Substitutions in a nanobody against methionine–tRNA ligase

The target is methionine–tRNA ligase, the enzyme that attaches methionine to its tRNA. The sequence used here may represent just one domain.

Target sequence: MITYDDFKKLELRVAVIKEASFHPDADKLYVLKIDSGGTEKQLVAGIRQHYLPEELIGKQIIIIDNLEPKAVRGIMSNGMLLAASDEDGLSLICPDKPRKPGSTVK

Starting nanobody (VHH): QVQLQESGGGLVQPGGSLRLSCAASGRTSSREEMGWFRQAPGKGREFVASIEWVGGDTDYTDSVKGRFTISRDNAKNTMYLQMNNLKPEDTATYYCARWDFWFSFDDPDDAKHWGQGTQVTVSS

This is the structural model for those sequences.
Amino acid sequence: MITYDDFKKLELRVAVIKEASFHPDADKLYVLKIDSGGTEKQLVAGIRQHYLPEELIGKQIIIIDNLEPKAVRGIMSNGMLLAASDEDGLSLICPDKPRKPGSTVK
Amino acid sequence: QVQLQESGGGLVQPGGSLRLSCAASGRTSSREEMGWFRQAPGKGREFVASIEWVGGDTDYTDSVKGRFTISRDNAKNTMYLQMNNLKPEDTATYYCARWDFWFSFDDPDDAKHWGQGTQVTVSS
């Protein structure tokens, strides 16, 4: 069980995917450029087998904006997007209605 | 606690096939991946293949693409590696491993749990 203070540590934000390219060394990974409210960030995300690049450009997603950066198969990721998955597929977590890039999530 | 047990290794001629199994005890999280690493004599452990436990997304090192297939059977809590068209350079001790999906799945230092290893030898 976690506390509300644990939840408050997450900076959840709306971001917009600006670019999507294949990770050169991993079949399941995209390298994404996203706009999280005035700053472009790079994410490495394991959604390649579920989305074509053209489906992603312009799409709004929810990210953890304050996750410690990590190199994933040699490429730096500066945050993490949220997705729901089950045995049948994966779905990005998105705002139901459009919001400004960088909008906070509560 | 999670325990991992490999089986299915052996001696095989080049071009042959083997199927490795990794039985896991304990609960596997939807946020974990499992996979295979291998270690040749005098070398470090290198990534071979990974599978997400929920959803089933996979990845492979380049040298095994098209020859190796990773899979899982959630009912048996078991992961498999089907190795076809084996080559002498595939000779190694093969380890199954388990890690959180956020960590680099090609870095053995990020694995949380390891099996004991099963030897695969490809020799004419």

The site spans strands and loops, combining basic target residues (K28, K70, R73), acidic ones (D25, D27, D86, E87), H50 and the hydrophobic L29, V72 and M80. Numbering runs sequentially along each chain, without an antibody scheme. Target residues are labelled as such, and all others belong to the binder.

All structures and binding outcomes here are computed, not measured. Each candidate is built from and compared with the reference, the best design so far, which is initially the starting nanobody.

Candidate 1. For binding to the target, is S50H/T58S an upgrade or a downgrade? Result: a predicted downgrade. In CDR2, S50 and T58 only graze target K28, with T58 also near target Q49. The variant cannot be placed reliably, so its contacts are unknown. Histidine may be too bulky beside the lysine, but the substitutions are not tested separately.

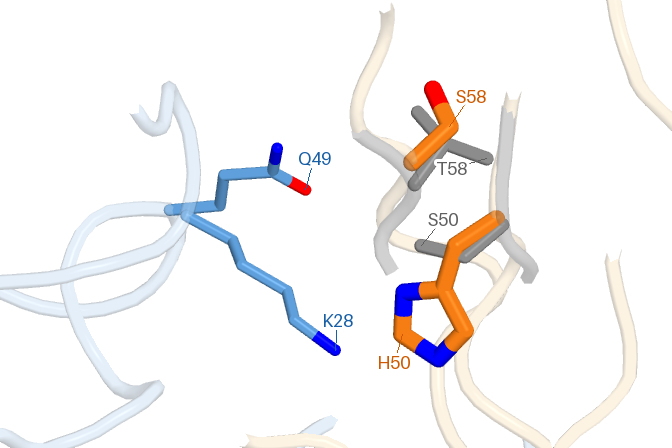
S50H/T58S laid onto the reference pose near target K28 and Q49, with old side chains gray, new ones orange and target residues blue. Throughout, dashed lines are the polar contacts of just the one model drawn; the text follows the consensus of the predictions, so the two can differ.

Candidate 2. Evaluate D59K/F103N: better binder, worse binder, or equivalent? Result: a much worse binder, by prediction. D59 in CDR2 forms a salt bridge with target R73, rests against target A26 and K28, and hydrogen-bonds to the backbone of target D27. F103 in CDR3 only brushes target K70. The variant's pose is uncertain, but reversing a charge between two basic residues is a plausible cause.

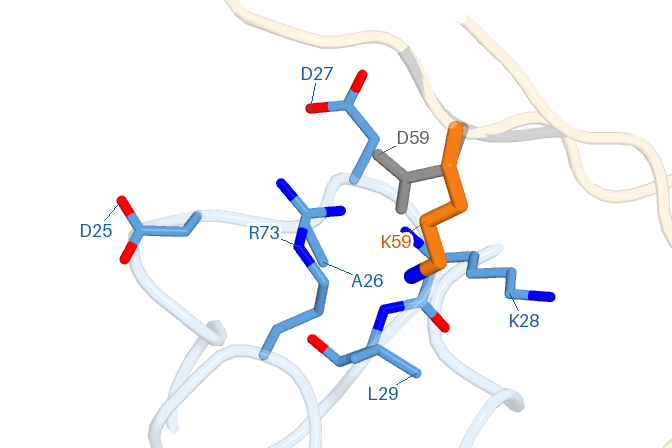
D59K laid onto the reference pose near target A26, D27, K28 and R73.

Candidate 3. Does W102P/S104G bring about stronger binding than the reference? Result: no, predicted binding roughly matches it. In CDR3, proline gives up the tryptophan's contact with target M80, while neighbouring F103 settles against target M80 and G46. Position 104 touches the target only lightly, before and after. One hydrophobic contact seems to replace another, and the reference stays.

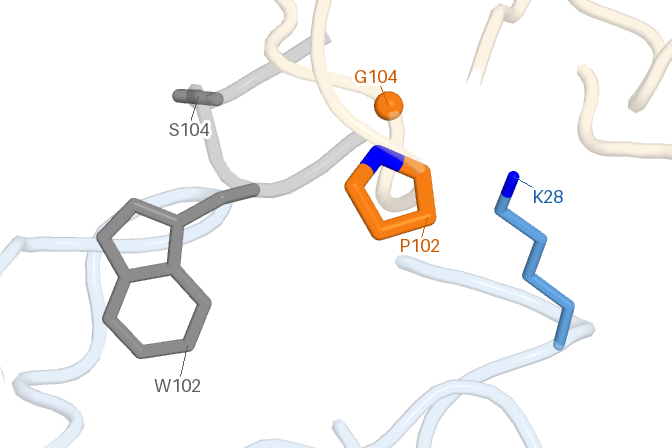
W102P/S104G near target K28, with the old binder laid onto the new pose.

Candidate 4. Does G55K/S104Q retain less affinity than the reference? Result: yes, far less is predicted. G55 in CDR2 skims target D86 and E87, and S104 in CDR3 skims target R73. Lysine looks suited to those acids, yet no dependable pose emerges. Either longer side chain might fit poorly.

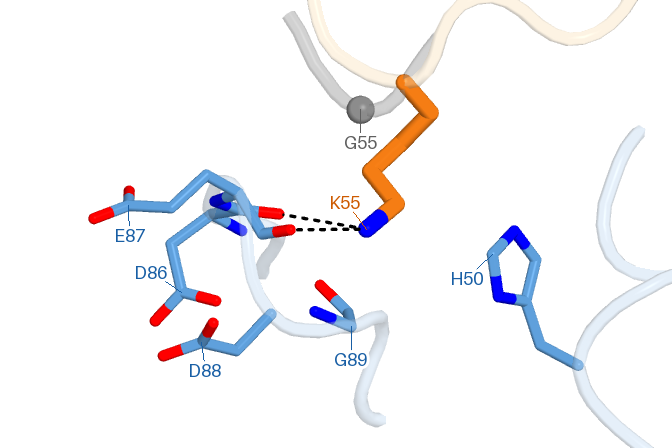
G55K near target H50, D86, E87 and G89.

Candidate 5. Does W102Y/F105V make this a weaker binder? Result: no, predicted binding is essentially unchanged. In CDR3, tyrosine keeps the tryptophan's contact with target M80. F105 has no lasting contact to lose, and valine only brushes target R73. Framework D62 no longer sits near the like-charged target D25, with no evident net benefit. The reference stays.

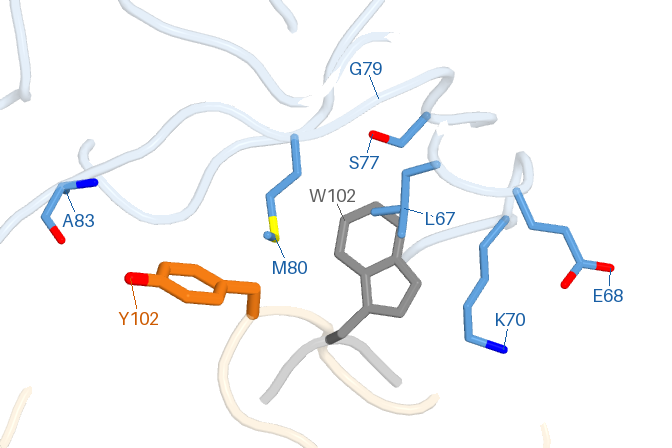
W102Y near target L67, K70 and M80.

Candidate 6. Is E52Q/D59Y an upgrade or a downgrade for binding? Result: a computed downgrade. Both substitutions remove CDR2 charges that form salt bridges, E52 with target K28 and D59 with target R73. The variant has no trustworthy pose. Losing acids that face a basic patch may explain the decline, though neither can be singled out.

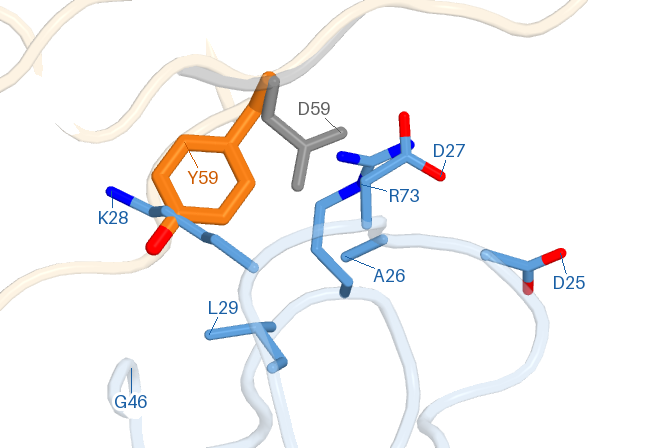
D59Y laid onto the reference pose near target D27, K28 and R73.

Candidate 7. Evaluate V54K/F105D: better, worse, or equivalent? Result: a far worse binder in the model. V54 in CDR2 lies against target D86, while F105 in CDR3 has no stable partner. Both hydrophobic side chains become charged, and the pose becomes uncertain. The cost of shedding water from a new charge could outweigh any attraction.

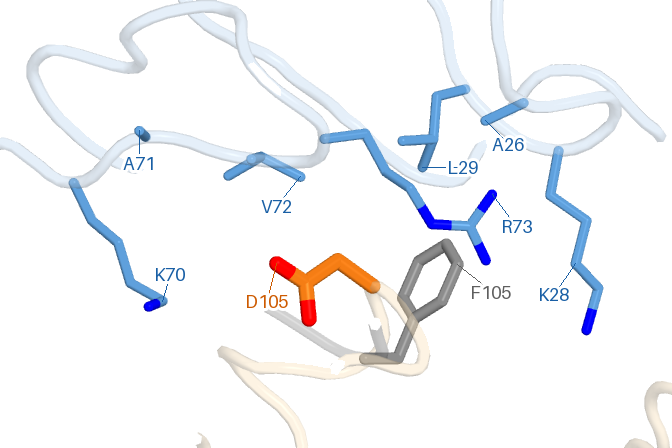
F105D near target K28, L29, V72 and R73.

Candidate 8. Does D59M/F105G bring about stronger binding? Result: no, predicted binding weakens. Methionine cannot form D59's salt bridge with target R73, and glycine may loosen CDR3. No reliable pose is available to check either idea. With candidates 2 and 6, this suggests a preference for aspartate at 59, although each has a second substitution.

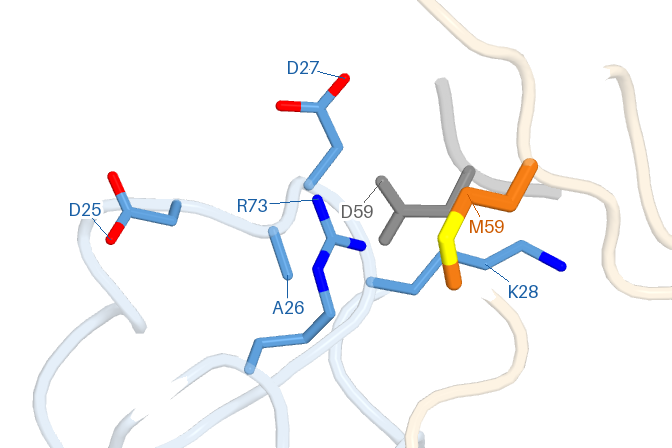
D59M near target A26, D27, K28 and R73.

Candidate 9. Does G55V/F103L retain less affinity than the reference? Result: no, it is predicted to hold more. Where G55 only skims target D86 and E87, V55 nestles against target H50 and G89. L103, like the phenylalanine, just grazes target K70. V54 adds contact with target S85, and S50 hydrogen-bonds to target K28 while E52 loses its salt bridge there. Valine's compact fit in CDR2 probably helps, though it is not isolated. This pair is carried forward as the new reference.

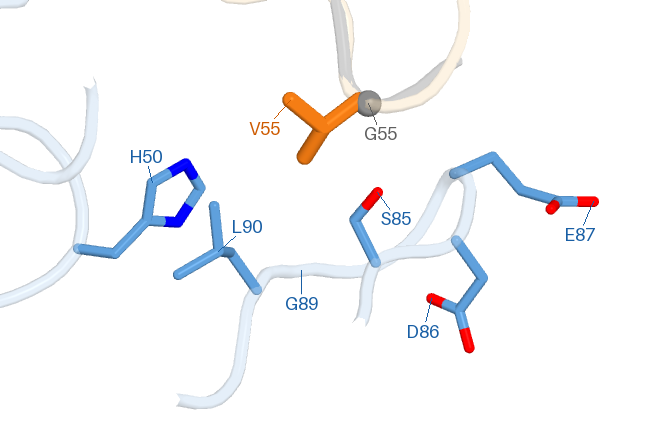
G55V near target H50, S85, D86 and G89.

Candidate 10. Does E33D/E52Y make this a weaker binder? Result: yes, much weaker by prediction. E33 in CDR1 forms a salt bridge with target K28, which E52 in CDR2 now only brushes. The variant's placement is unresolved. A shorter acid may not reach the lysine, or the tyrosine may crowd it.

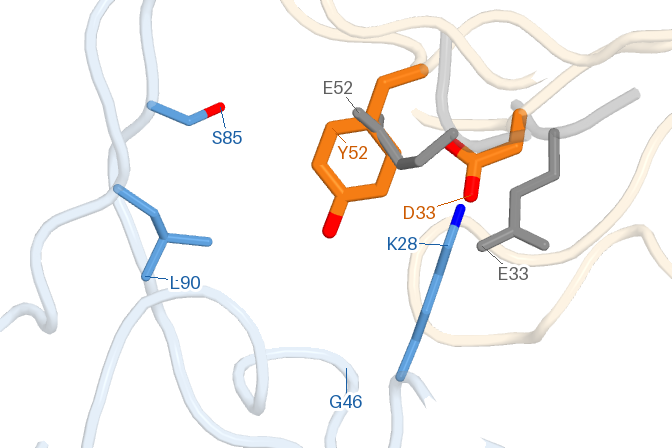
E33D/E52Y near target K28, G46 and S85.

Candidate 11. For binding, is E33D/F105Y an upgrade or a downgrade? Result: a predicted upgrade. D33 loses the salt bridge with target K28. In CDR3, however, F105 by now leans on target R73, and Y105 extends that contact to target K28 and L29. D106 and framework K65 gain hydrogen bonds to the backbones of target R73 and D25, respectively, and S104 meets target K70. D59 loses both its hydrogen bond and its charge conflict with target D27, and T58 loses a backbone hydrogen bond with target Q49.

Tyrosine plausibly suits this spot because its ring can lie along long basic side chains while its hydroxyl tolerates polar surroundings. The shared E33D also makes E52Y the likelier problem in candidate 10. E33D/F105Y joins the reference.

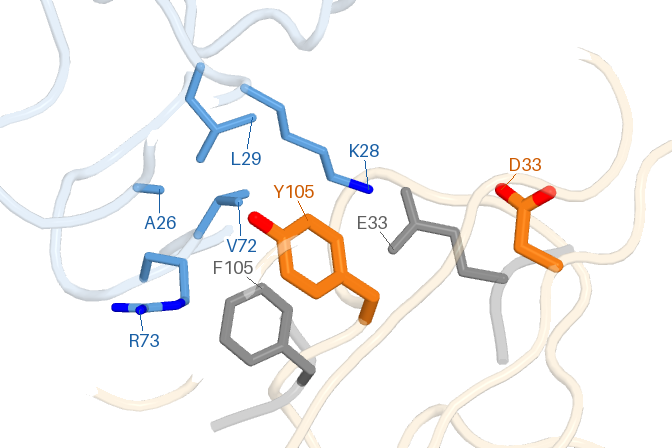
E33D/F105Y near target K28, L29 and R73.

Candidate 12. Evaluate Y105G/D106T: better, worse, or equivalent? Result: predicted to be a far worse binder. Glycine loses the tyrosine's contacts with target K28, L29 and R73. T106 still touches target R73 but lacks the aspartate's hydrogen bond to its backbone. The pose shifts, and framework F47 leaves target R73. A new salt bridge from D33 to target K28 apparently cannot compensate for these losses.

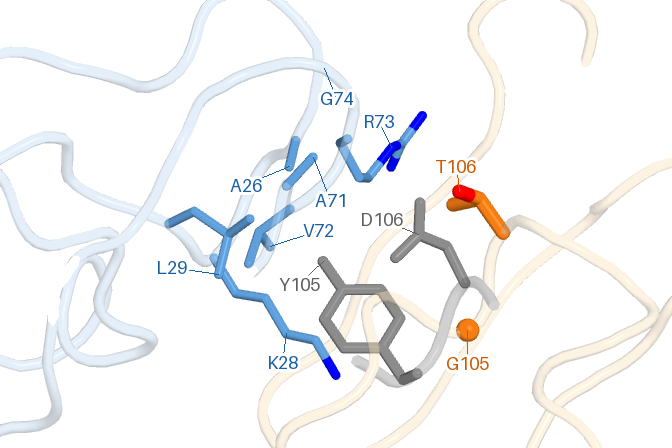
Y105G/D106T near target K28, L29 and R73.

Candidate 13. Does V54N/D106Y bring about stronger binding? Result: no, modelled binding weakens sharply. N54 in CDR2 stays against target D86 and hydrogen-bonds to target S85. Y106 in CDR3 touches target L29 and R73 but loses the bond to the arginine's backbone. K65 trades its hydrogen bond with target D25 for a salt bridge with target D27, whose charge again lies close to D59. The new contacts seem a poor exchange for the old arrangement.

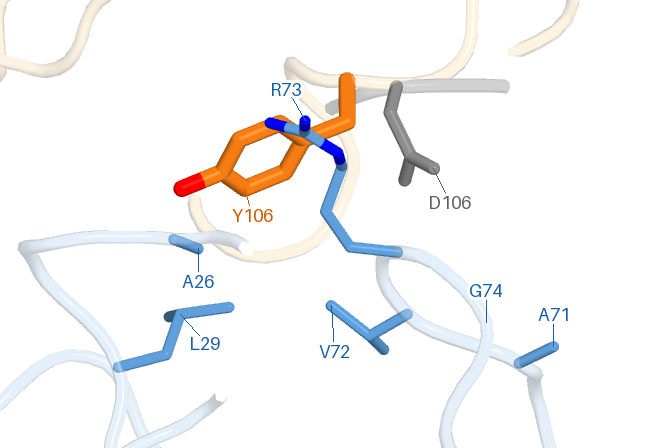
D106Y near target L29, V72 and R73.

Candidate 14. Does D57V/D106S retain less affinity than the reference? Result: yes, computed affinity is far lower. D57 in CDR2 sits against target K28, Q49 and H50 and hydrogen-bonds to the histidine, which a valine side chain cannot do. Serine removes D106's charge beside target R73. No convincing pose remains, and either loss could be responsible.

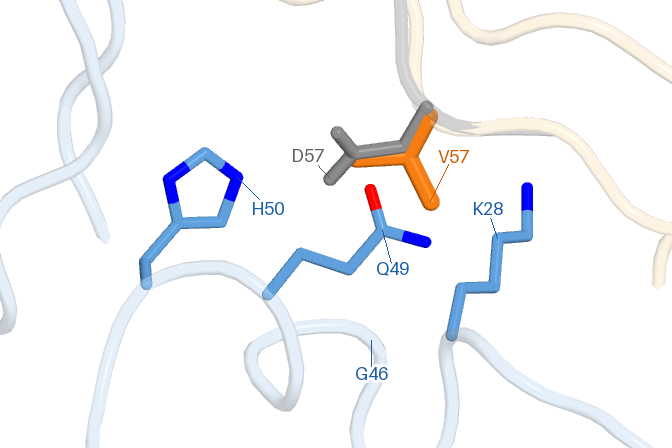
D57V laid onto the reference pose near target K28, Q49 and H50.

Candidate 15. Does Y105T/D107E make this a weaker binder? Result: yes, it is predicted to be much weaker. T105 only grazes target R73, giving up the ring's broad contact. E107 keeps its charge but loses D107's salt bridge with target K70, suggesting that side-chain length matters in this stretch of CDR3. The pose shifts much as in candidate 12.

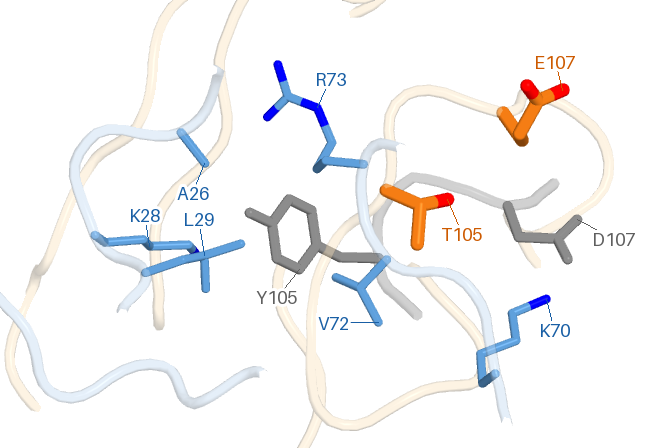
Y105T/D107E near target K28, L29, K70 and R73.

Candidate 16. Is S50R/S104Y an upgrade or a downgrade for binding? Result: a large predicted downgrade. S50 in CDR2 lightly touches target K28, and S104 in CDR3 rests against target K70. The variant cannot be positioned with confidence. As in candidates 1 and 4, enlarging these serines may crowd the interface, and arginine could also repel the nearby lysine.

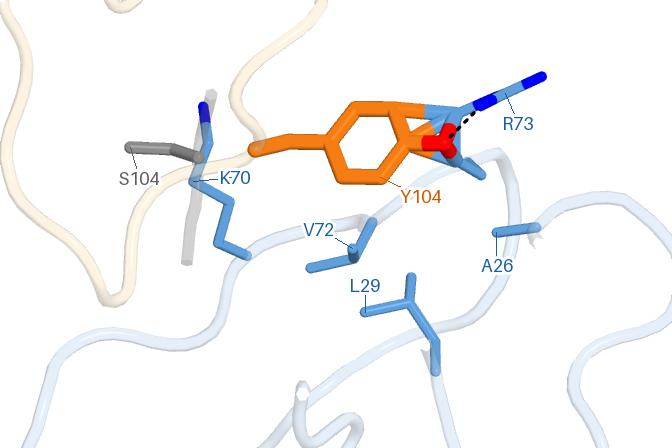
S104Y near target K70, V72 and R73.

Candidate 17. Evaluate L103I/Y105L: better, worse, or equivalent? Result: a much worse binder, as modelled. I103 sits more firmly against target V72 than leucine does, but L105 keeps none of the tyrosine's steady contacts. The pose shifts, with W102 meeting target L67 and S104 leaving target K70 to hydrogen-bond with target K28. Hydrophobicity alone appears insufficient at 105.

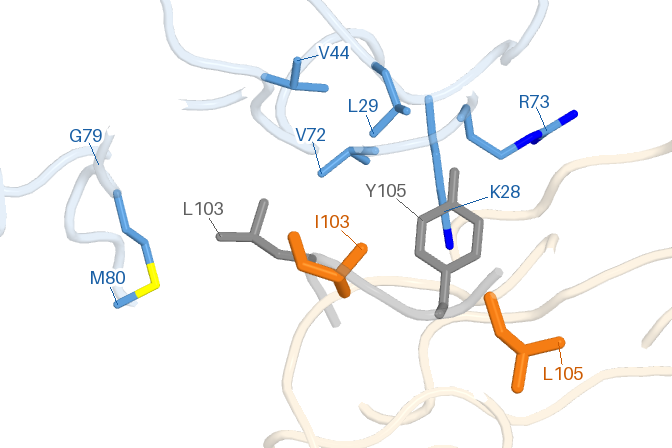
L103I/Y105L near target K28, L29, V72 and R73.

Candidate 18. Does W102P/S104G bring about stronger binding than the present reference? Result: yes, stronger binding is predicted. W102 has no lasting contact in this reference, whereas P102 rests on target M80. G104 eases away from target K70, F101 moves against it, and Y105 adds target V72. Proline and glycine may reshape CDR3 to fit more closely. The same pair makes little difference in candidate 3, so its value appears to depend on the intervening substitutions. It is carried forward.

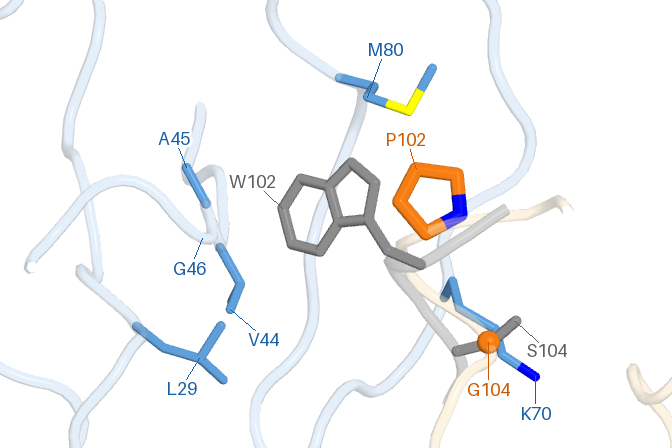
W102P/S104G near target L29, K70 and M80.

Candidate 18 is the best design overall and is predicted to bind far better than the start, with a confidently modelled interface. It carries E33D/G55V/W102P/F103L/S104G/F105Y.

Final sequence: QVQLQESGGGLVQPGGSLRLSCAASGRTSSREDMGWFRQAPGKGREFVASIEWVVGDTDYTDSVKGRFTISRDNAKNTMYLQMNNLKPEDTATYYCARWDFPLGYDDPDDAKHWGQGTQVTVSS

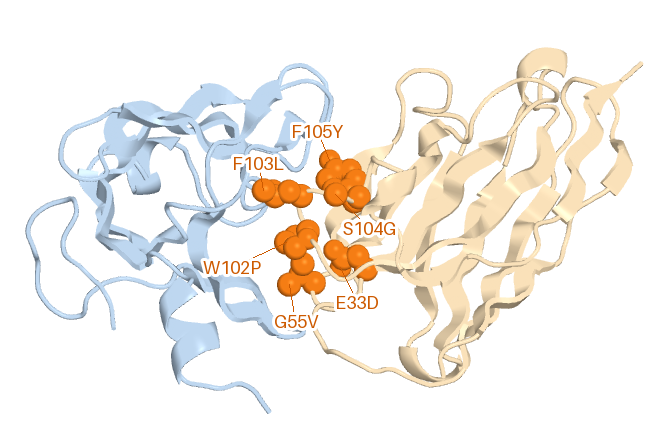
The final complex, with the target pale blue, the binder pale orange and side chains that differ from the start as orange spheres.

What does this target want from a binder? Because substitutions come in pairs, single-position preferences remain inferences. In CDR3, the predictions favor tyrosine at 105, spread across target K28, L29, V72 and R73. They favor a compact loop beside it, with P102 and L103 against target M80, glycine at 104 and F101 against target K70. In CDR2, they favor valines at 54 and 55, against target S85/D86 and H50/G89.

The predictions also favor keeping aspartates around these contacts: D57 at target H50, D59 and D106 at target R73, and D107 and D110 at target K70. Framework F47 and K65 add contacts with target R73 and the backbone of target D25. The salt bridges from 33 and 52 to target K28 appear dispensable.

The predictions argue against larger side chains at 50 and 104, tyrosine at 52, lysine at 54 or 55, replacing the aspartates at 57, 59, 106 or 107, and giving up the ring at 105 once it is engaged.